Scientist: The target is a DUF1798 family protein from Bacillus: MSEYKKLYDFTKDLLEAAVKAYARFEEIKESKTDADFYKEVKPFVDETAKLTDQWKKAAIDWITKEKPRNFHKKQIEDCSKNIEMISIQAFFSITSRKRFIDHFQSVRFLLTGLLMELESKK

The starting minibinder is: SEELKRRLDGFLRRYSAEDLRLALLMLLKFTMTGEEEAAIEAATQDELRAMLVDYFAREKEAGGFENP

Co-folded model of the target and the binder:
């Protein structure tokens, strides 16, 4: 298997988590339905944080070894913070839509770019 | 604004102190100081709600009014 298959899989899973957060954000904004904190919010946030930490470590290792032209440690660190932030903000109907979407789009742009980069080097 | 904060306060009354504390710790994970973390751990439900009101009010003001 590719040395970077784990990074690819983590990136794909993290993108799916971000998309789930966005979808849930839109649902909650529309319905203003309370999410169950212990059955839904905490599990999602904890799972996302664990996945984010795994992804960050793998991505930084990849950057250190391969020194890709368009990816830097700061982008990885900023994306990690944005992912964890949106993973909890999504469950509050009072969250600013503009702020949430700006952060989500930044996350989506970086993660899709990384998937494309890793696919091109397979 | 005070009217926005009043509405946020009303919304947030539905949460327990445990939920409010957990939400604050998650939302402020990357910006809070150790002193702020200690305050959140010791805070009452009313204090926690006030902190969350301030958080969401600042986020709304920073993002401006939402448009279709």
């Amino acid at each position: 298997m590719s040395e970077y298959k784990k990074l690819y899989d983590f990136t794909k899973d993290l993108l799916e988590a971000a998309v789930k957060a966005y979808a849930r954000f839109e649902e909650i904004k529309e319905s203003k339905t309370d999410a169950d904190f212990y059955k839904e919010v905490k599990p999602f946030v904890d799972e996302t944080a664990k996945l984010t930490d795994q992804w960050k470590k793998a991505a930084i290792d990849w950057i250190t070894k391969e020194k890709p032209r368009n990816f830097h440690k700061k982008q990885i660190e900023d994306c990690s913070k944005n992912i964890e932030m949106i993973s909890i903000q999504a469950f509050f109907s009072i969250t600013s839509r503009k702020r949430f979407i700006d952060h989500f789009q930044s996350v989506r742009f970086l993660l899709t770019g990384l998937l494309m980069e890793l696919e091109s080097k397979k | 604004s005070e009217e926005l904060k009043r509405r946020l306060d009303g919304f947030l009354r539905r949460y327990s102190a445990e939920d409010l504390r957990l939400a604050l710790l998650m939302l402020l994970k990357f910006t809070m100081t150790g002193e702020e973390e200690a305050a959140i751990e010791a805070a009452t439900q009313d204090e926690l709600r006030a902190m969350l009101v301030d958080y969401f009010a600042r986020e709304k003001e920073a993002g401006g009014f939402e448009n279709p």

All structures and binding effects discussed here are computed predictions, not measurements.

The first variant is Glu18→Tyr in the binder's second helix, where the glutamate only grazes target Tyr38. What happens?

Colleague: It is predicted to be neutral, so Glu18 stays. The tyrosine just brushes target Tyr38 and Lys42, probably too lightly for its ring to add anything.

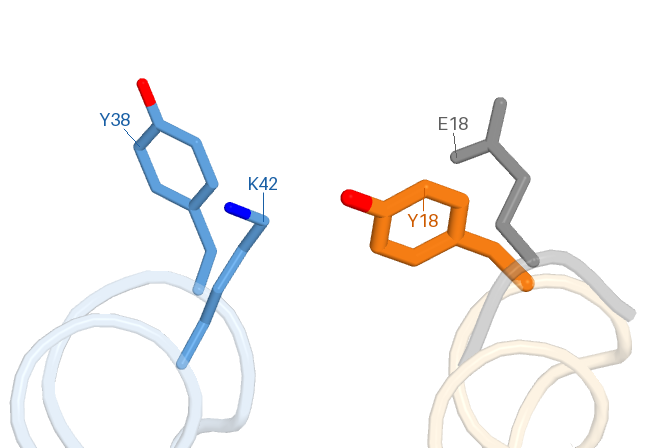
Glu18→Tyr near target Tyr38 and Lys42, with the old side chain gray, the new one orange and target residues blue. Only one of the repeated predictions is pictured each time, with dashes for its possible hydrogen bonds; the text follows the consensus of the predictions, so the two can differ.

Scientist: Binder Glu59, in the fourth helix, forms a salt bridge with target Arg99. How does Glu59→Gln fare?

Colleague: The modelled interaction gets weaker, and no reliable bound arrangement emerges. Glutamine has a similar size but no charge, which suggests that attraction to the arginine matters.

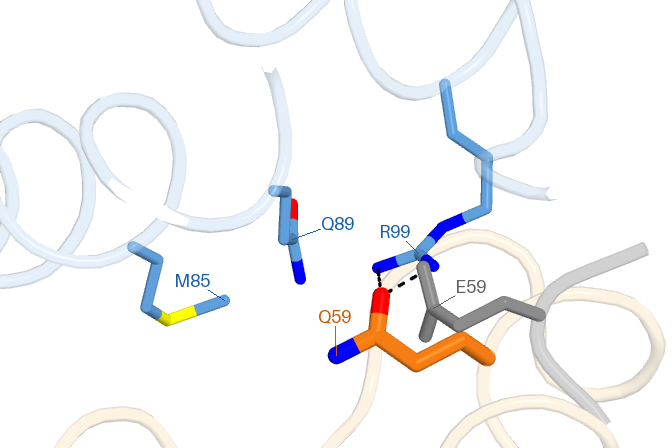
Glu59→Gln with target Met85, Gln89 and Arg99.

Scientist: Next door, binder Lys60 rests against target Ile94, close to the like charge of target Lys29. What about Lys60→Gln?

Colleague: That variant is a poorer predicted binder, with uncertain contacts. Lysine's long chain may contribute more through packing than its charge costs in repulsion.

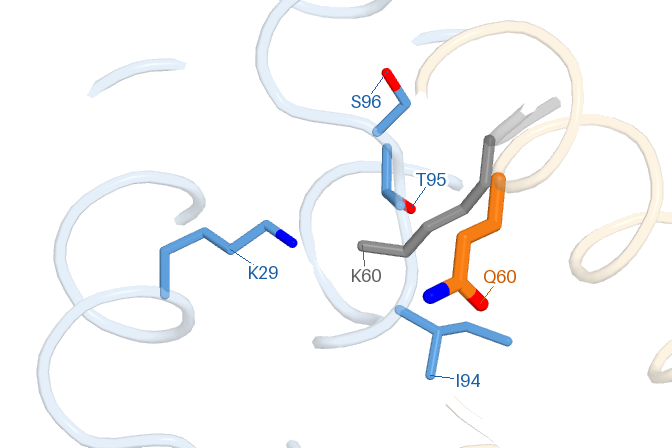
Lys60→Gln with target Lys29, Ile94 and Ser96.

Scientist: Ala23→Leu changes a second-helix residue that sits against target Phe37 and Phe92. What is the result?

Colleague: It comes out behind in the prediction. The leucine cannot be placed with confidence, but the space beside those two rings may only fit a small side chain.

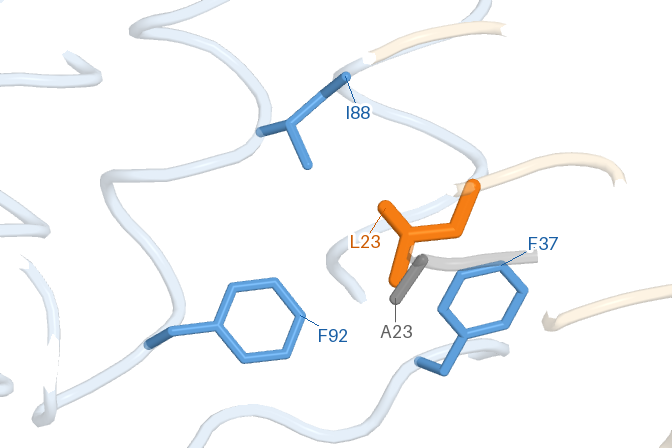
Ala23→Leu with target Phe37, Ile88 and Phe92.

Scientist: The binder's own Lys29, in a loop, makes a salt bridge with target Glu84. What does Lys29→Ala do?

Colleague: The variant is expected to be a much weaker binder, and its position on the target is unresolved. Alanine cannot pair with glutamate, so a charged anchor is probably lost.

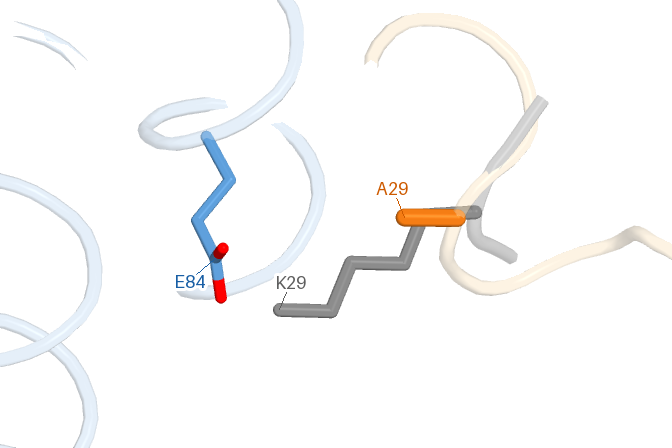
Binder Lys29→Ala with target Glu84, the variant overlaid on the earlier design's pose.

Scientist: And Ala62→Ile, in the fourth helix, where the alanine lies against target Arg99?

Colleague: It is predicted to be deleterious. There is no dependable pose to inspect, though a bulky, branched side chain might crowd the arginine.

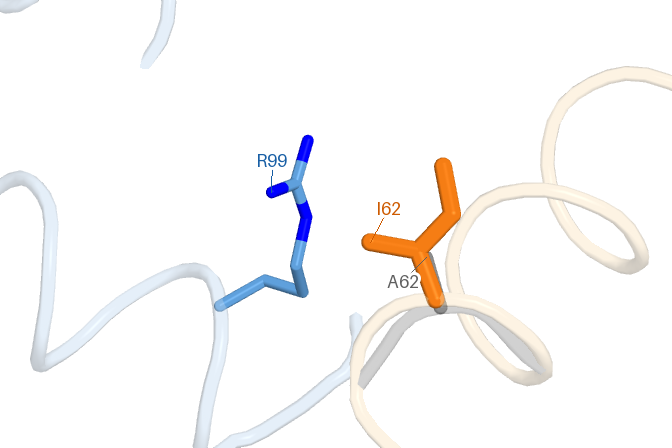
Ala62→Ile beside target Arg99.

Scientist: Glu59→Met returns to the binder's salt bridge with target Arg99. How does it compare with the starting design?

Colleague: It falls far behind in the prediction, without a trustworthy pose. Both polar and nonpolar uncharged replacements do poorly, pointing to a need for the negative charge.

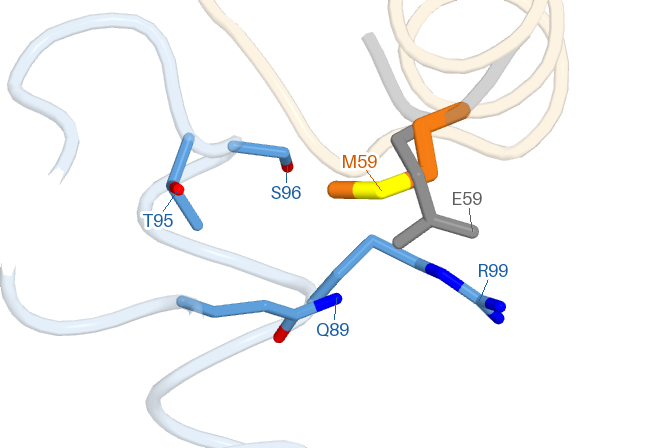
Glu59→Met with target Gln89, Ser96 and Arg99, the variant overlaid on the earlier design's pose.

Scientist: Binder Leu27, in the second helix, nestles against target Ile88 and Gln89. What follows from Leu27→Tyr?

Colleague: The modelled interaction gets much weaker. The new contacts are unclear, but the longer, rigid ring may not fit where leucine does. The starting sequence remains the best design so far.

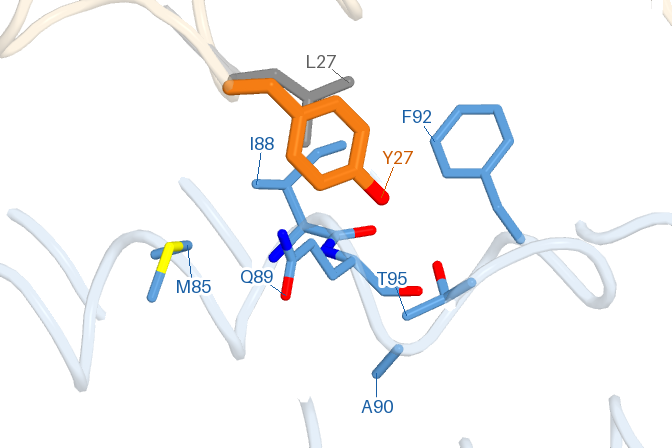
Leu27→Tyr with target Ile88, Gln89 and Phe92, the variant overlaid on the earlier design's pose.

Scientist: Pro68 ends the binder's tail and has no lasting contact with the target. What about Pro68→Asp?

Colleague: This is a better predicted binder and becomes the best design so far. Asp68 forms a salt bridge with target Lys29, touches Ser96 and hydrogen-bonds to the backbone of Arg97. A carboxylate likely suits this patch because it can both pair with lysine and accept a bond from a backbone amide.

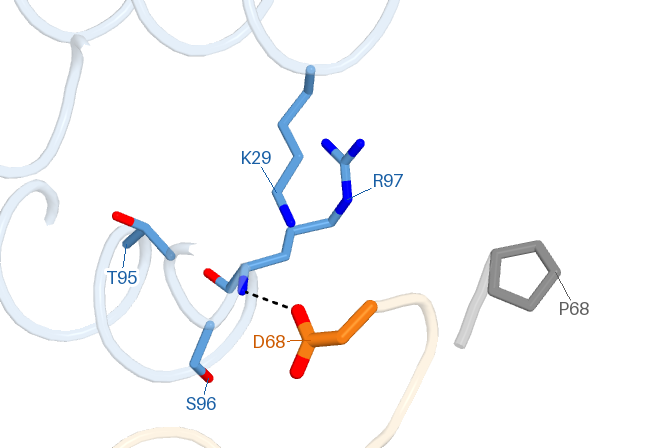
Pro68→Asp with target Lys29, Ser96 and Arg97, the old binder overlaid on the new pose.

Scientist: With Asp68 in place, Tyr55→Asn changes a fourth-helix residue that hydrogen-bonds to target Gln89. How does that go?

Colleague: It is predicted to be strongly deleterious, leaving the binding geometry in doubt. Asparagine can form hydrogen bonds, but is probably too short to reach the same partner.

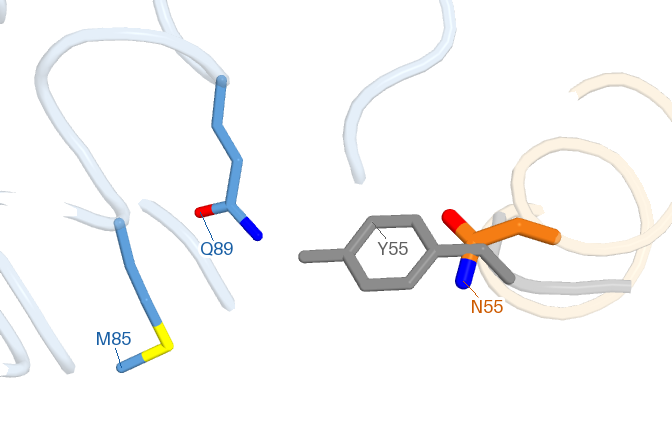
Tyr55→Asn with target Met85 and Gln89.

Scientist: Phe65, also in the binder's tail, makes no consistent target contact. What does Phe65→Asp give?

Colleague: The modelled interaction gets stronger, so Asp65 is carried forward with Asp68. It lies against target Ser96 and hydrogen-bonds to it, as well as to the backbone of Arg97 and Lys98. Those two begin a target helix, so the aspartate plausibly caps its exposed amide groups.

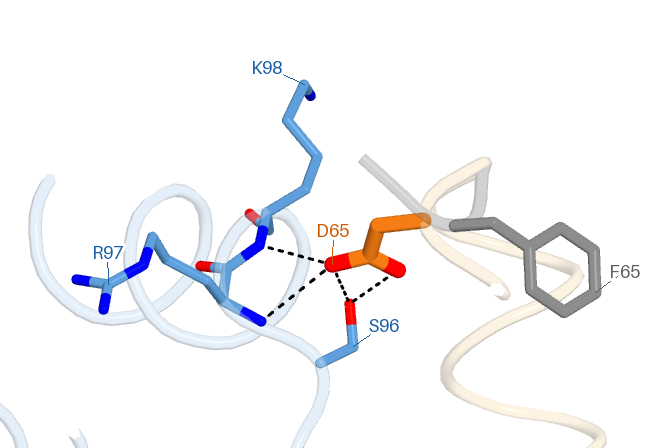
Phe65→Asp with target Ser96, Arg97 and Lys98.

Scientist: In that design, Leu22 on the binder's second helix touches target Phe37 and Tyr38. What happens with Leu22→Tyr?

Colleague: It comes out far ahead in the prediction, and Tyr22 joins both aspartates in the best design so far. The tyrosine lies against target Phe37, Lys42 and Val45 and hydrogen-bonds to Asp46. A ring with a polar tip seems well matched to a nonpolar patch bordered by an acid.

Its neighbours adjust too. Binder Glu18 trades its contacts with target Tyr38 for a salt bridge with Lys42, which binder Met26 stops touching. Binder Ala23 and Lys29 gain packing against target Ile88 and Glu84, respectively.

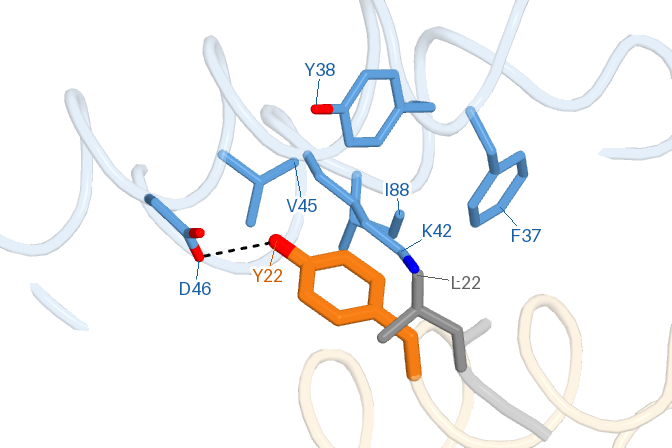
Leu22→Tyr with target Phe37, Tyr38, Lys42, Val45 and Asp46.

Scientist: How about Tyr55→Met, at the binder's hydrogen bond to target Gln89?

Colleague: That is expected to be a weaker binder than the best design so far. Met55 finds no stable contact, although binder Tyr22 gains packing with target Ile88, and binder Glu59 with target Arg99. Taken with the asparagine result, this suggests the position needs both reach and a hydrogen-bonding tip.

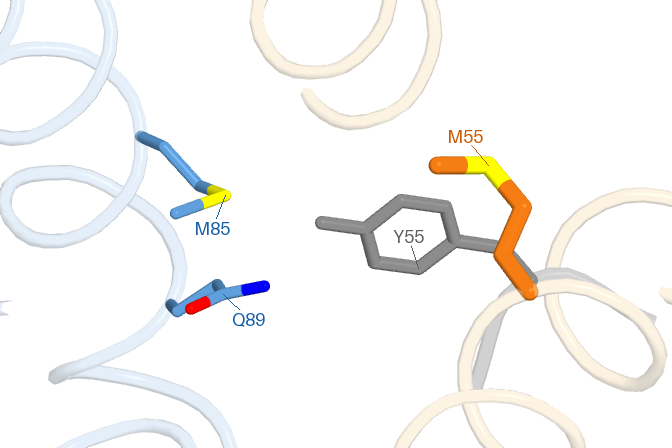
Tyr55→Met with target Met85 and Gln89.

Scientist: Asp19, early in the binder's second helix, leans on target Phe37. What does Asp19→Pro change?

Colleague: Predicted binding is about the same, and Asp19 stays. Proline still touches Phe37, so that contact apparently needs no charge. Binder Glu18 swaps its salt bridge with target Lys42 for a hydrogen bond to Tyr38, binder Tyr22 gains target Ile88, and binder Tyr15 loses target Phe37. These shifts may cancel out.

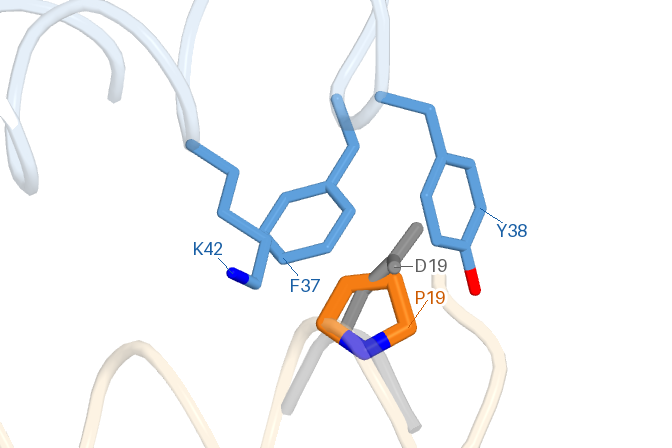
Asp19→Pro with target Phe37, Tyr38 and Lys42.

Scientist: In the first helix, binder Phe11 sits against target Ile94. And Phe11→Tyr?

Colleague: The mutation is predicted to be neutral and is not kept. Tyrosine retains the contact and adds a hydrogen bond to the backbone of target Ser93, which may merely replace a bond to water.

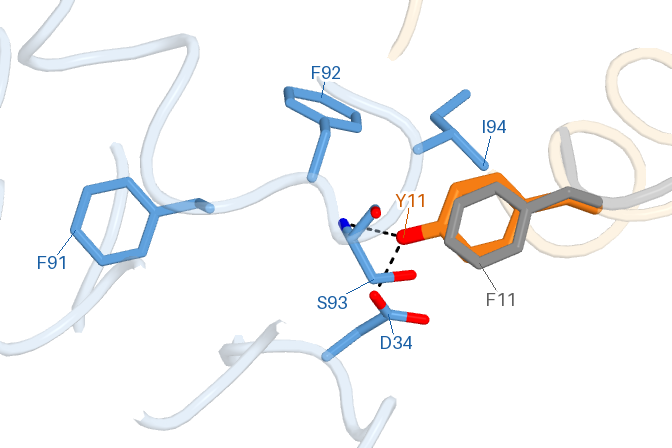
Phe11→Tyr with target Ser93 and Ile94.

Scientist: Binder Lys60, still near target Lys29, now touches target Ile94 and Ser96 and hydrogen-bonds to the Ile94 backbone. What comes of Lys60→Asp?

Colleague: It is a far poorer predicted binder. Asp60 holds no steady contact, and binder Leu12, Ala23 and Ala62 lose their packing with target Ile94, Ile88 and Arg99, respectively. As with glutamine, removing the like charge seems not to repay the loss of lysine's reach and contacts.

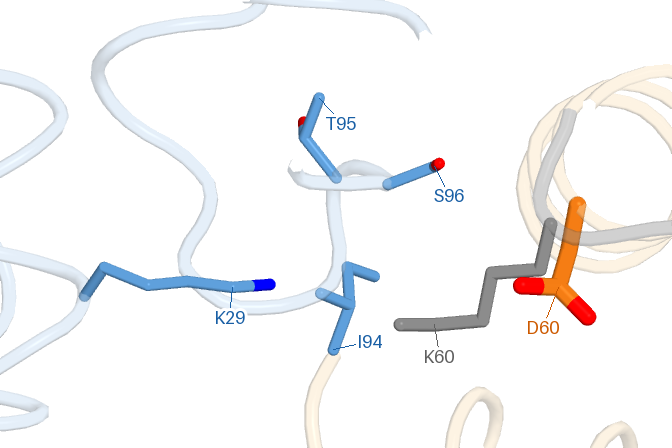
Lys60→Asp with target Lys29, Ile94 and Ser96.

Scientist: Leu12, in the binder's first helix, also contacts target Ile94. How does Leu12→Phe do?

Colleague: It comes out level in the prediction, so Leu12 stays. The ring touches target Phe92 as well as Ile94. Binder Phe11 also gains Phe92, while target Ile88 exchanges binder Ala23 for Tyr22. The contacts do not explain why the extra packing brings no benefit.

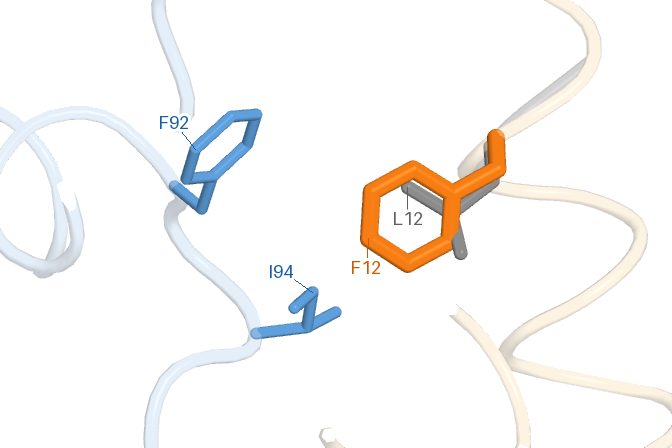
Leu12→Phe with target Phe92 and Ile94.

Scientist: Which design is best overall?

Colleague: The one combining Leu22→Tyr, Phe65→Asp and Pro68→Asp. It is a far better predicted binder than the start, with a confidently modelled interface. Asp68 no longer shows a steady contact there, and Asp65 occupies the site at target Ser96 and Arg97, so their benefits may overlap.

Its sequence is: SEELKRRLDGFLRRYSAEDLRYALLMLLKFTMTGEEEAAIEAATQDELRAMLVDYFAREKEAGGDEND

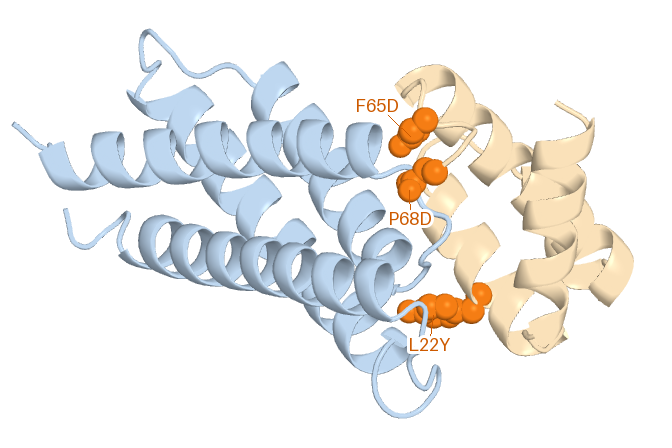
The final complex, with the target pale blue, the binder pale orange and side chains that differ from the start as orange spheres.

Scientist: So what does this target want from a binder?

Colleague: The predictions favor a tyrosine at binder position 22, spanning target Phe37, Val45 and Asp46, and an aspartate in the tail beside target Ser96 to Lys98. They also favor keeping binder Lys29 paired with target Glu84, binder Glu59 with target Arg99, and the long, hydrogen-bonding Tyr55 and Lys60 against target Gln89 and Ile94.

Nonpolar binder residues cover target Ile88, Phe92 and Ile94, with some latitude at binder positions 11 and 12, as there is at 18 and 19 near target Phe37 and Tyr38. The predictions argue against extra bulk at binder positions 23, 27 and 62, uncharged replacements at 29 and 59, and shorter side chains at 55 and 60.